# Side-chain replacements in a nanobody against a nuclear transport factor 2 family protein

The target is a nuclear transport factor 2 family protein from Eubacteriales.

Target sequence: MPEPEVIRVLKRHGNAMGSMDPDFIAADYAEDAVVLCNLVDKPAVGRAEIRDMIAEILKMNVINFSEDPDAPEEDKEVAQDIAAGEYALHIFENRGAGMKGIETYCVRNDKIVFESAVITIL

Starting nanobody, numbered sequentially along the chain: QVQLQESGGGLVQAGGSLRLSCAASAAIEDFSFVGWYRQAPGKERAAAAAATDDGRESAADSVKGRFTISRDNAKNTVYLQMNSLKPEDTAVYYCAAQLDYYSLLYYWGQGTQVTVSS

Folding the sequences together gives this model.
């Protein structure tokens, strides 16, 4: 009963976000991966475009806002994953950062090959 | 509740070295993420170096090749080795750790001052 690959890769990817390093974060994506996200104007196709999209999102300061150790528990992030084969639904709410979202991932060969994300600013 | 305490900061000449320590109240092999962040006067807190539990390490471009993050599980301590220090590295340095992927809450230390003089 090992953990599904899609979940293991998502956990690794979530951990990498704390680095705030777009190259480090983008390394979780396949070379030809595609990301669709409502926070940016066009799809990111390929790891290089995904890296640039990540760098832009990090500048918006919308991803790592929950750096206040004294934040109330209700402002802290909660997340849920639902996996089916290569696919996972990731649902999160981070009231401290003022956002919530729903993301779908496809993972193959230890890499994210597709991501869609709808992020709501609270 | 995880508690983190930084130590090892101080005044150092440009070109010198320091090693910062971050002692944890929980077993550090359980951390999914550890990182060192710094905040210079008048600037936002920024990542300096990080490591994930799969063994990958990251460093900001401005410190790459000069700063190295490491762990010592036996001492329950995370380290930041800082070499070839520059006045621009002057900042308060914070360690941070994440225990639970599904709760992306980071635990932070109180910070230690590093001052690099010309």
């Amino acid at each position: 009963m090992p953990e599904p690959e899609v979940i293991r890769v998502l956990k690794r990817h979530g951990n990498a976000m704390g680095s705030m390093d777009p190259d480090f974060i983008a390394a979780d994506y396949a070379e030809d991966a595609v990301v669709l996200c409502n926070l940016v104007d066009k799809p990111a196709v390929g790891r290089a475009e995904i890296r640039d999209m990540i760098a832009e999102i990090l500048k918006m300061n919308v991803i790592n806002f929950s750096e206040d150790p004294d934040a109330p528990e209700e402002d802290k992030e909660v997340a849920q994953d639902i996996a089916a084969g290569e696919y996972a639904l990731h649902i999160f709410e981070n009231r401290g950062a003022g956002m919530k979202g729903i993301e779908t991932y496809c993972v193959r060969n230890d890499k994210i090959v597709f991501e869609s994300a709808v992020i709501t600013i609270l | 509740q995880v508690q983190l305490q930084e130590s090892g900061g101080g005044l150092v000449q440009a070109g010198g070295s320091l090693r910062l320590s971050c002692a944890a109240s929980a077993a550090i092999e359980d951390f999914s993420f550890v990182g060192w962040y710094r905040q210079a006067p008048g600037k936002e807190r920024a990542a300096a170096a990080a490591a994930t539990d799969d063994g990958r390490e990251s460093a900001a471009d401005s410190v790459k090749g000069r700063f190295t993050i490491s762990r010592d599980n036996a001492k329950n301590t995370v380290y930041l080795q800082m070499n070839s220090l520059k006045p621009e590295d002057t900042a308060v340095y914070y360690c941070a750790a994440q225990l639970d992927y599904y709760s992306l809450l980071y635990y932070w230390g109180q910070g230690t001052q590093v001052t690099v003089s010309s």

All structures and binding outcomes described here are computed predictions, not measurements.

## F33L and S103R

Carrying F33L and S103R, the binder is predicted to attach more firmly than its parent, the starting nanobody. In CDR1, F33 lies against target G18, while the smaller L33 also reaches S19. In CDR3, S103 grazes target E77 and R103 has no stable partner.

The pose shifts: binder R56 and Q98 gain hydrogen bonds to the target backbone at R12 and G14, respectively, while binder S32 exchanges its hydrogen bond to target N15 for packing. This reseating may explain the gain, though neither replacement is isolated. The mutant becomes the parent.

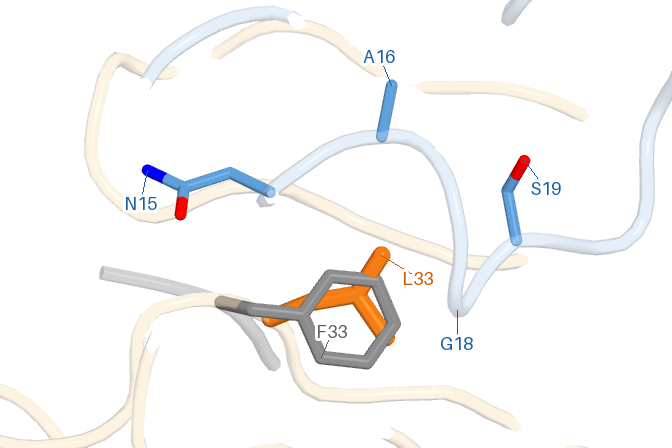
F33L, with the old side chain in gray, the new one in orange, and target N15, A16, G18 and S19 in blue. The close-ups each come from a single predicted structure, whose polar contacts are dashed; the description keeps to bonds found in a majority of the models.

## L33Y and Y101V

The predicted effect of L33Y and Y101V on binding, judged against the parent, is a large reduction. In the parent, Y101 of CDR3 rests against target K11, G14, D81 and H90 and hydrogen-bonds to D81. Valine lacks its ring and hydroxyl, and tyrosine at 33 may crowd target G18 and S19. The mutant has no reliable pose to distinguish these possibilities.

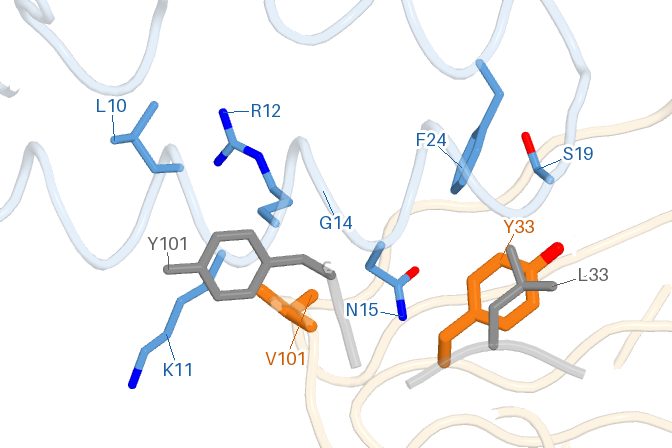
L33Y and Y101V, with target K11, G14, N15 and S19.

## Y101R and L105V

With Y101R and L105V in CDR3, the modelled binder falls far short of the parent. Its position on the target is uncertain. Binder L105 has no lasting contact in the parent, so the likelier cause is the exchange of the Y101 ring for a flexible cation near target K11, although L105V may contribute.

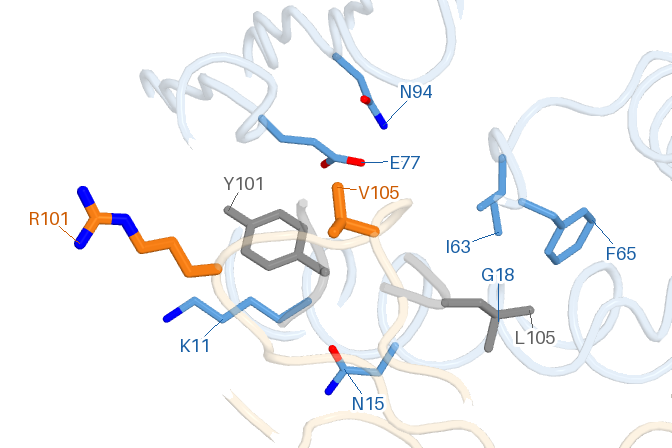
Y101R and L105V laid onto the parent's pose, with target K11, N15, G18 and F65.

## Q98L

As a variant of the parent, Q98L is expected to be a weaker binder. The amide of Q98, in CDR3, hydrogen-bonds to the backbone of G14 and G18 in a target helix. Leucine instead leans on target N15, and binder Y101 stops packing against target D81. Nonpolar contact seems a poor substitute for these backbone bonds.

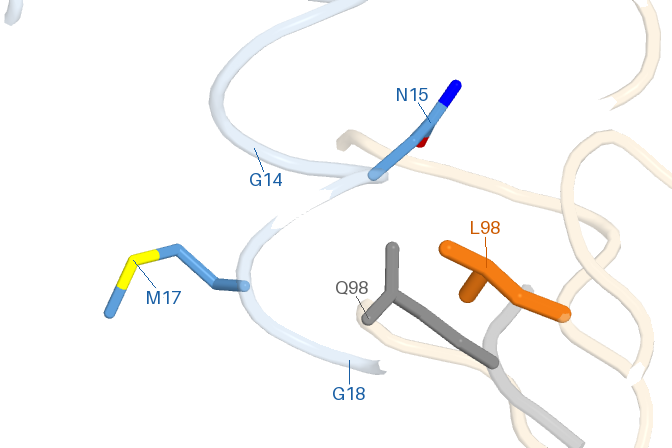
Q98L beside target G14, N15, M17 and G18.

## A50F and L105V

A50F with L105V, compared with the parent, is predicted to reduce affinity sharply. The methyl group of A50, in CDR2, sits against target S19, where a phenyl ring may not fit. No dependable complex emerges, and because L105V appears in an earlier poor mutant too, the loss cannot be assigned to A50F alone.

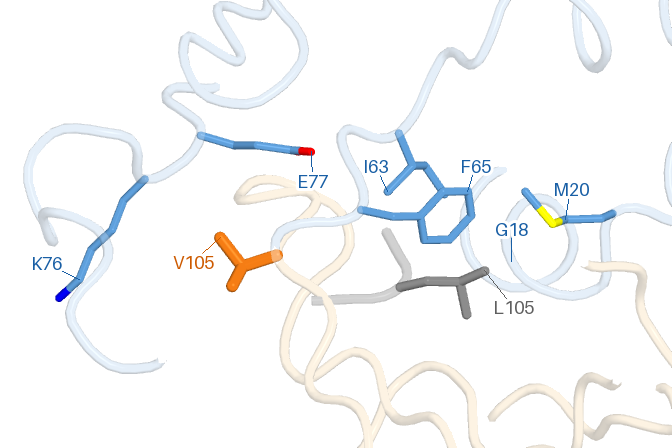
L105V superimposed on the parent's pose, with target G18, M20, F65 and K76.

## Y101H and L104I

Carrying Y101H and L104I, the binder is expected to attach about as firmly as the parent. H101 keeps none of the tyrosine's steady contacts. Further along CDR3, residue 104 moves from target I63 to N64 and N94, and binder Y106 meets target K76. These gains may offset the loss, so the Y101 contacts appear dispensable in this combination. The parent is retained.

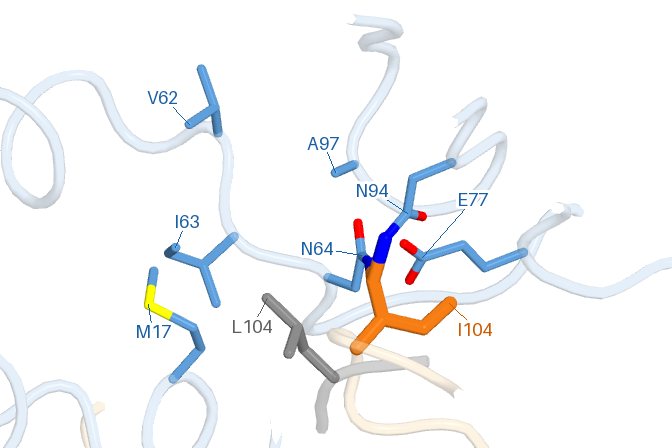
L104I among target I63, N64 and N94.

## L33R and S58L

The computed effect of L33R and S58L is a steep drop in binding relative to the parent. L33R puts a charge where leucine meets target G18 and S19. In CDR2, S58L puts a larger, nonpolar group where serine fits against target D21 and F24. Either could be disruptive, and the mutant cannot be placed with confidence.

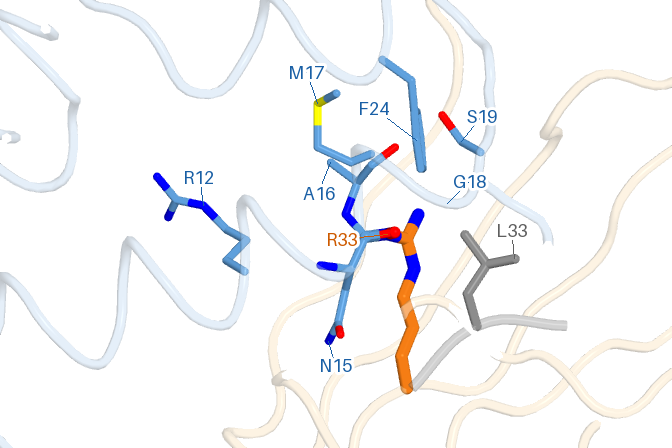
L33R near target A16, G18, S19 and F24.

## S58G

With S58G in place, the binder is predicted to underperform the parent by a wide margin. No trustworthy pose results. Glycine removes the side chain that touches target D21 and F24 and makes the backbone more flexible, so either lost contact or a looser CDR2 could be responsible.

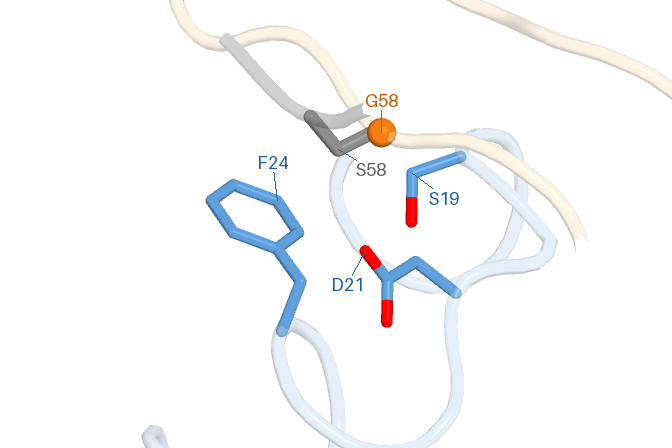
S58G opposite target S19, D21 and F24.

## Y102A and L105I

The mutant with Y102A and L105I is modelled as a weaker binder than the parent. Y102, in CDR3, covers target E77, A79 and H90 and hydrogen-bonds to D81, whereas alanine only brushes G14 and N15. Binder Y101 also loses its hold on target D81. I105 gains contact with target G18, which apparently does not make up for the missing tyrosine.

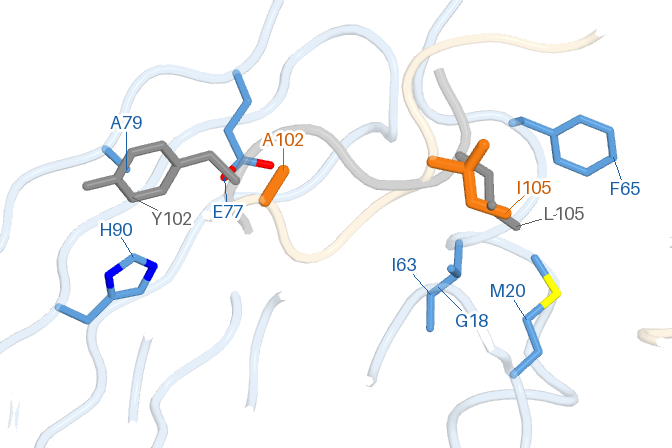
Y102A and L105I, with target G18, E77, A79 and H90.

## S32Y and D53N

S32Y with D53N is predicted to lower affinity greatly from that of the parent. Both original residues meet target N15, S32 of CDR1 by packing and D53 of CDR2 by a hydrogen bond. Y32 keeps the packing, but N53 has no stable partner. As the pose shifts, binder L33 leaves target S19 and binder Q98 loses its bond to target G14, suggesting that changes around N15 unsettle the wider grip on this helix.

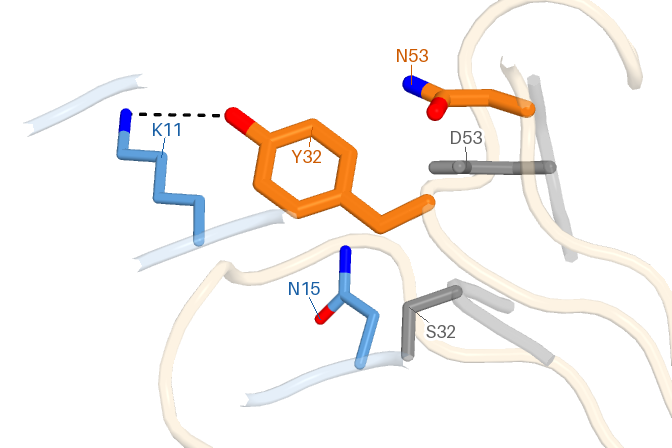
S32Y and D53N beside target K11 and N15.

## S32M

Carrying S32M, the binder is expected to attach far less firmly than the parent. Serine sits directly against target N15, and the methionine mutant has no well-defined binding mode. Together with the S32Y mutant, this suggests little room for a larger side chain.

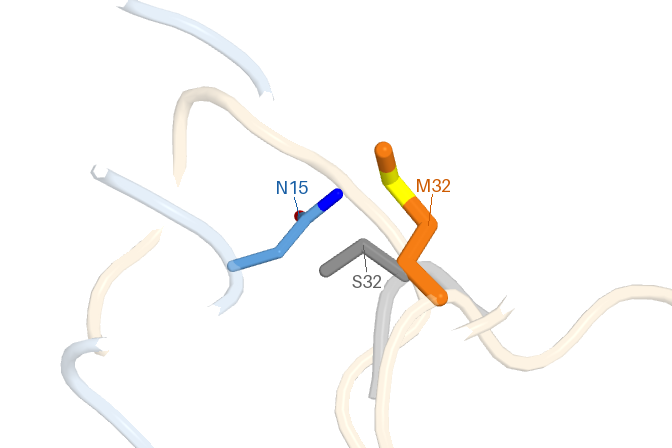
S32M next to target N15.

## Y101I

The effect of Y101I on predicted binding, judged against the parent, is a large reduction. Isoleucine cannot hydrogen-bond to target D81, and no credible pose is found. Since the histidine mutant also lacks that bond yet matches the parent, shape may matter more: a flat ring may suit this loop position better than branched isoleucine or valine.

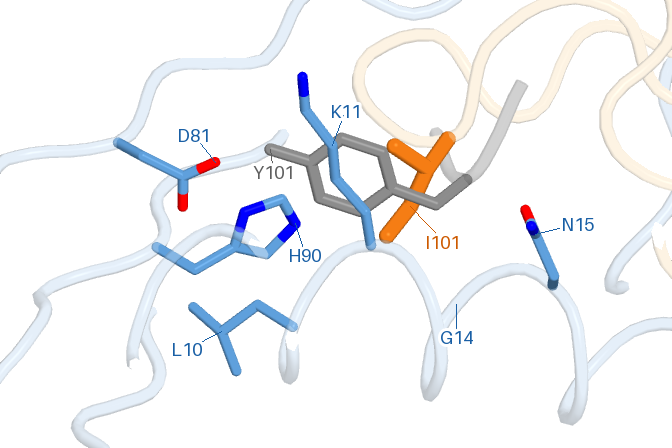
Y101I among target L10, K11, G14, D81 and H90.

## S58F

With S58F in place, the modelled binder lags far behind the parent. Its placement is unresolved, but a phenyl ring could crowd target D21 and F24. The glycine and leucine mutants also fare badly, so position 58 seems to call for a small polar side chain.

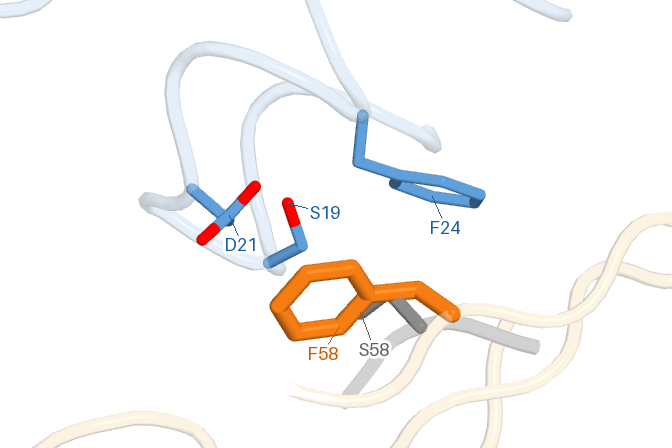
S58F facing target S19, D21 and F24.

## D53L and Q98L

The mutant combining D53L and Q98L is predicted to be a much weaker binder than the parent. It lacks the groups that hydrogen-bond to target N15 and to the backbone of G14 and G18, and it has no convincing pose. The loss exceeds that of Q98L alone, implying that binder D53 makes its own contribution.

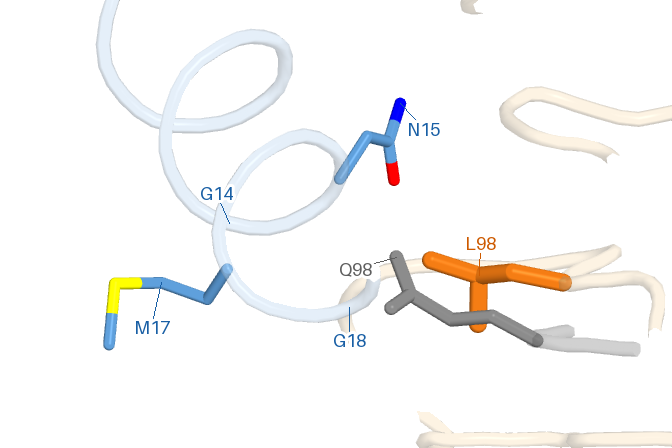
Q98L with target G14, N15, M17 and G18.

## S32E and R103Q

S32E with R103Q, compared with the parent, is predicted to reduce affinity. E32 hydrogen-bonds to target N15, and Q103 skims target E77 where arginine has no steady contact. However, binder L33 leaves target S19, and binder R56 and Q98 lose their bonds to the target backbone at R12 and G14. New contacts, including some by binder Y101 and Y102, apparently fail to compensate.

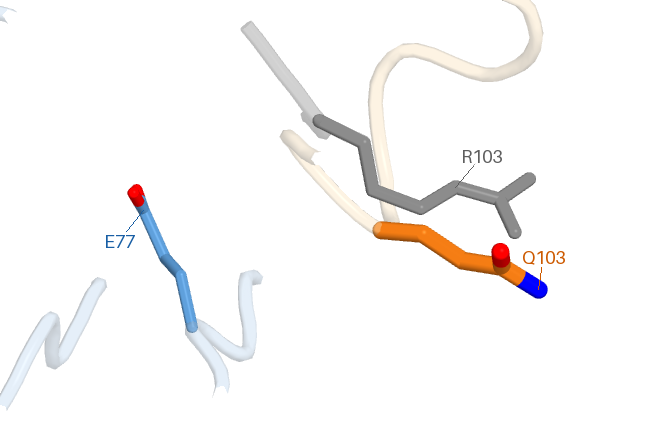
R103Q near target E77, with the parent laid onto the mutant's pose.

## Q98N

Carrying Q98N, the binder is computed to attach less firmly than the parent. Asparagine keeps the amide but is one methylene shorter, and it merely grazes target N15 instead of bonding to the backbone of G14 and G18. Binder R56 and Y101 also lose hydrogen bonds to target R12 and D81, though Y101 gains one to H90. Alongside Q98L, this suggests that both reach and polarity matter.

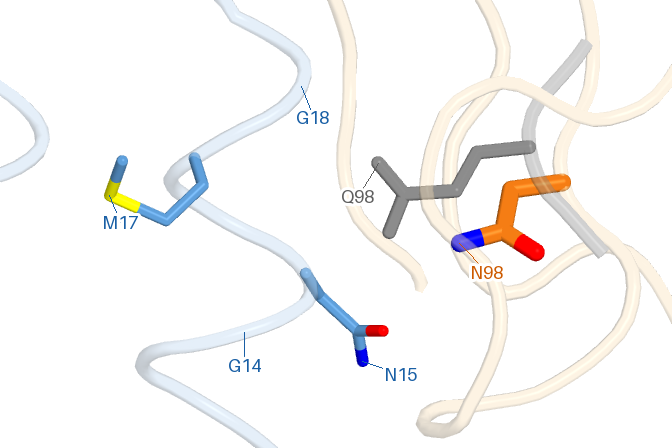
Q98N alongside target G14, N15, M17 and G18.

## Y106A

The predicted effect of Y106A on binding, judged against the parent, is an improvement. Y106, in CDR3, has no persistent target contact, and alanine only lightly touches target E67 and P69, so direct contacts explain little. Elsewhere, binder L33 gains target A16, and binder Y101 forms a backbone hydrogen bond to target N15. Removing an unengaged ring may let the binder settle more closely. This mutant becomes the parent.

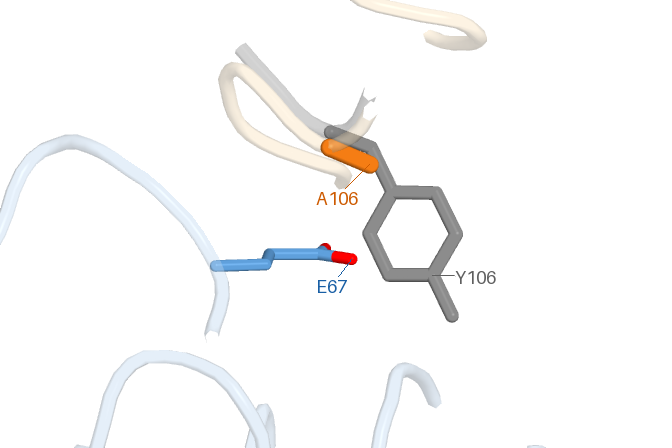
Y106A near target E67.

## L99R and L104F

With L99R and L104F in CDR3, the binder is expected to roughly match the parent. Neither leucine nor arginine at 99 engages the target steadily. F104 keeps the leucine's contact with target F65 and extends to target A97 and M99, but the added nonpolar contact brings no evident net benefit. Neither replacement is carried forward.

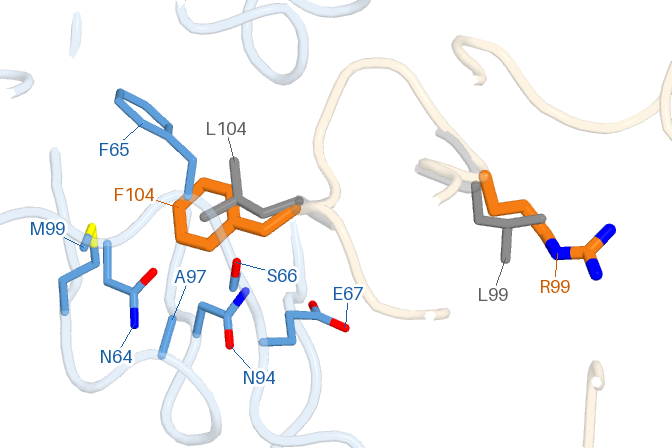
L99R and L104F, with target F65, A97 and M99.

## R56L

R56L, compared with the parent, is predicted to reduce affinity severely. R56, in CDR2, lies against target R12 and F24 and hydrogen-bonds to the R12 backbone. Leucine removes the close approach of two positive charges, yet gives no reliable pose. The arginine's reach and hydrogen bond probably outweigh any repulsion.

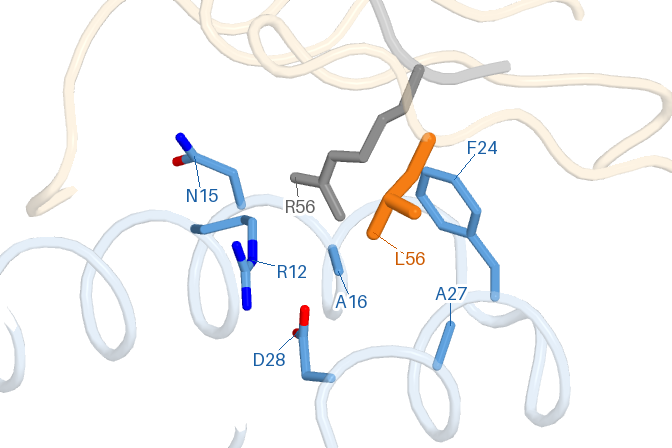
R56L among target R12, A16, F24 and D28.

## The final design and what the target favors

The best design carries F33L, S103R and Y106A, and is predicted to bind far better than the starting nanobody, with a confidently modelled interface.

Final sequence: QVQLQESGGGLVQAGGSLRLSCAASAAIEDFSLVGWYRQAPGKERAAAAAATDDGRESAADSVKGRFTISRDNAKNTVYLQMNSLKPEDTAVYYCAAQLDYYRLLAYWGQGTQVTVSS

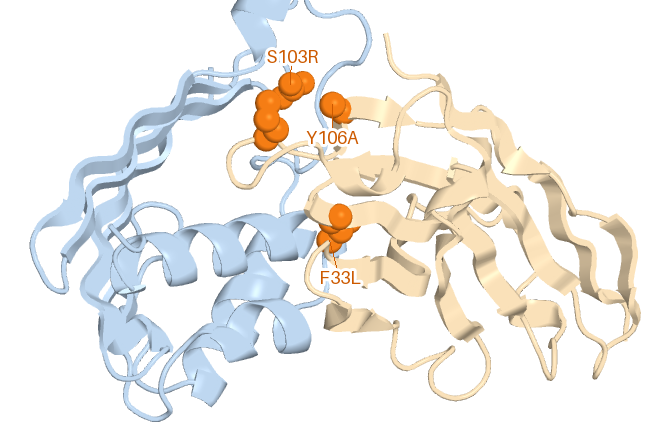
The final complex, with the target in pale blue, the binder in pale orange and the side chains that differ from the start as orange spheres.

The predictions favor a close, hydrogen-bonded fit along the target helix from L10 to S19. On the binder, this means glutamine at 98 to reach the backbone of target G14 and G18, aspartate at 53 for target N15, and arginine at 56 for target R12 and F24. Leucine at 33 covers target A16, G18 and S19, while framework Y37, never varied, also bonds to the G18 backbone. Serine is preferred at binder positions 32 and 58 and, less certainly, alanine at 50.

In CDR3, the predictions favor tyrosines at 101 and 102, facing the target surface around D81, H90, E77 and A79, although histidine at 101 is tolerated alongside L104I. Position 104 accepts several nonpolar side chains, and 106 does better as alanine than as tyrosine. In the final model, binder R103 forms salt bridges with target E67 and E73, and binder L105 makes backbone hydrogen bonds with target F65 and E67, though the value of these contacts is not isolated.

The predictions argue against larger side chains at binder positions 32 and 58, glycine at 58, branched aliphatic residues at 101, a shorter amide at 98, and leucine in place of the hydrogen-bonding residues at 53, 56 and 98.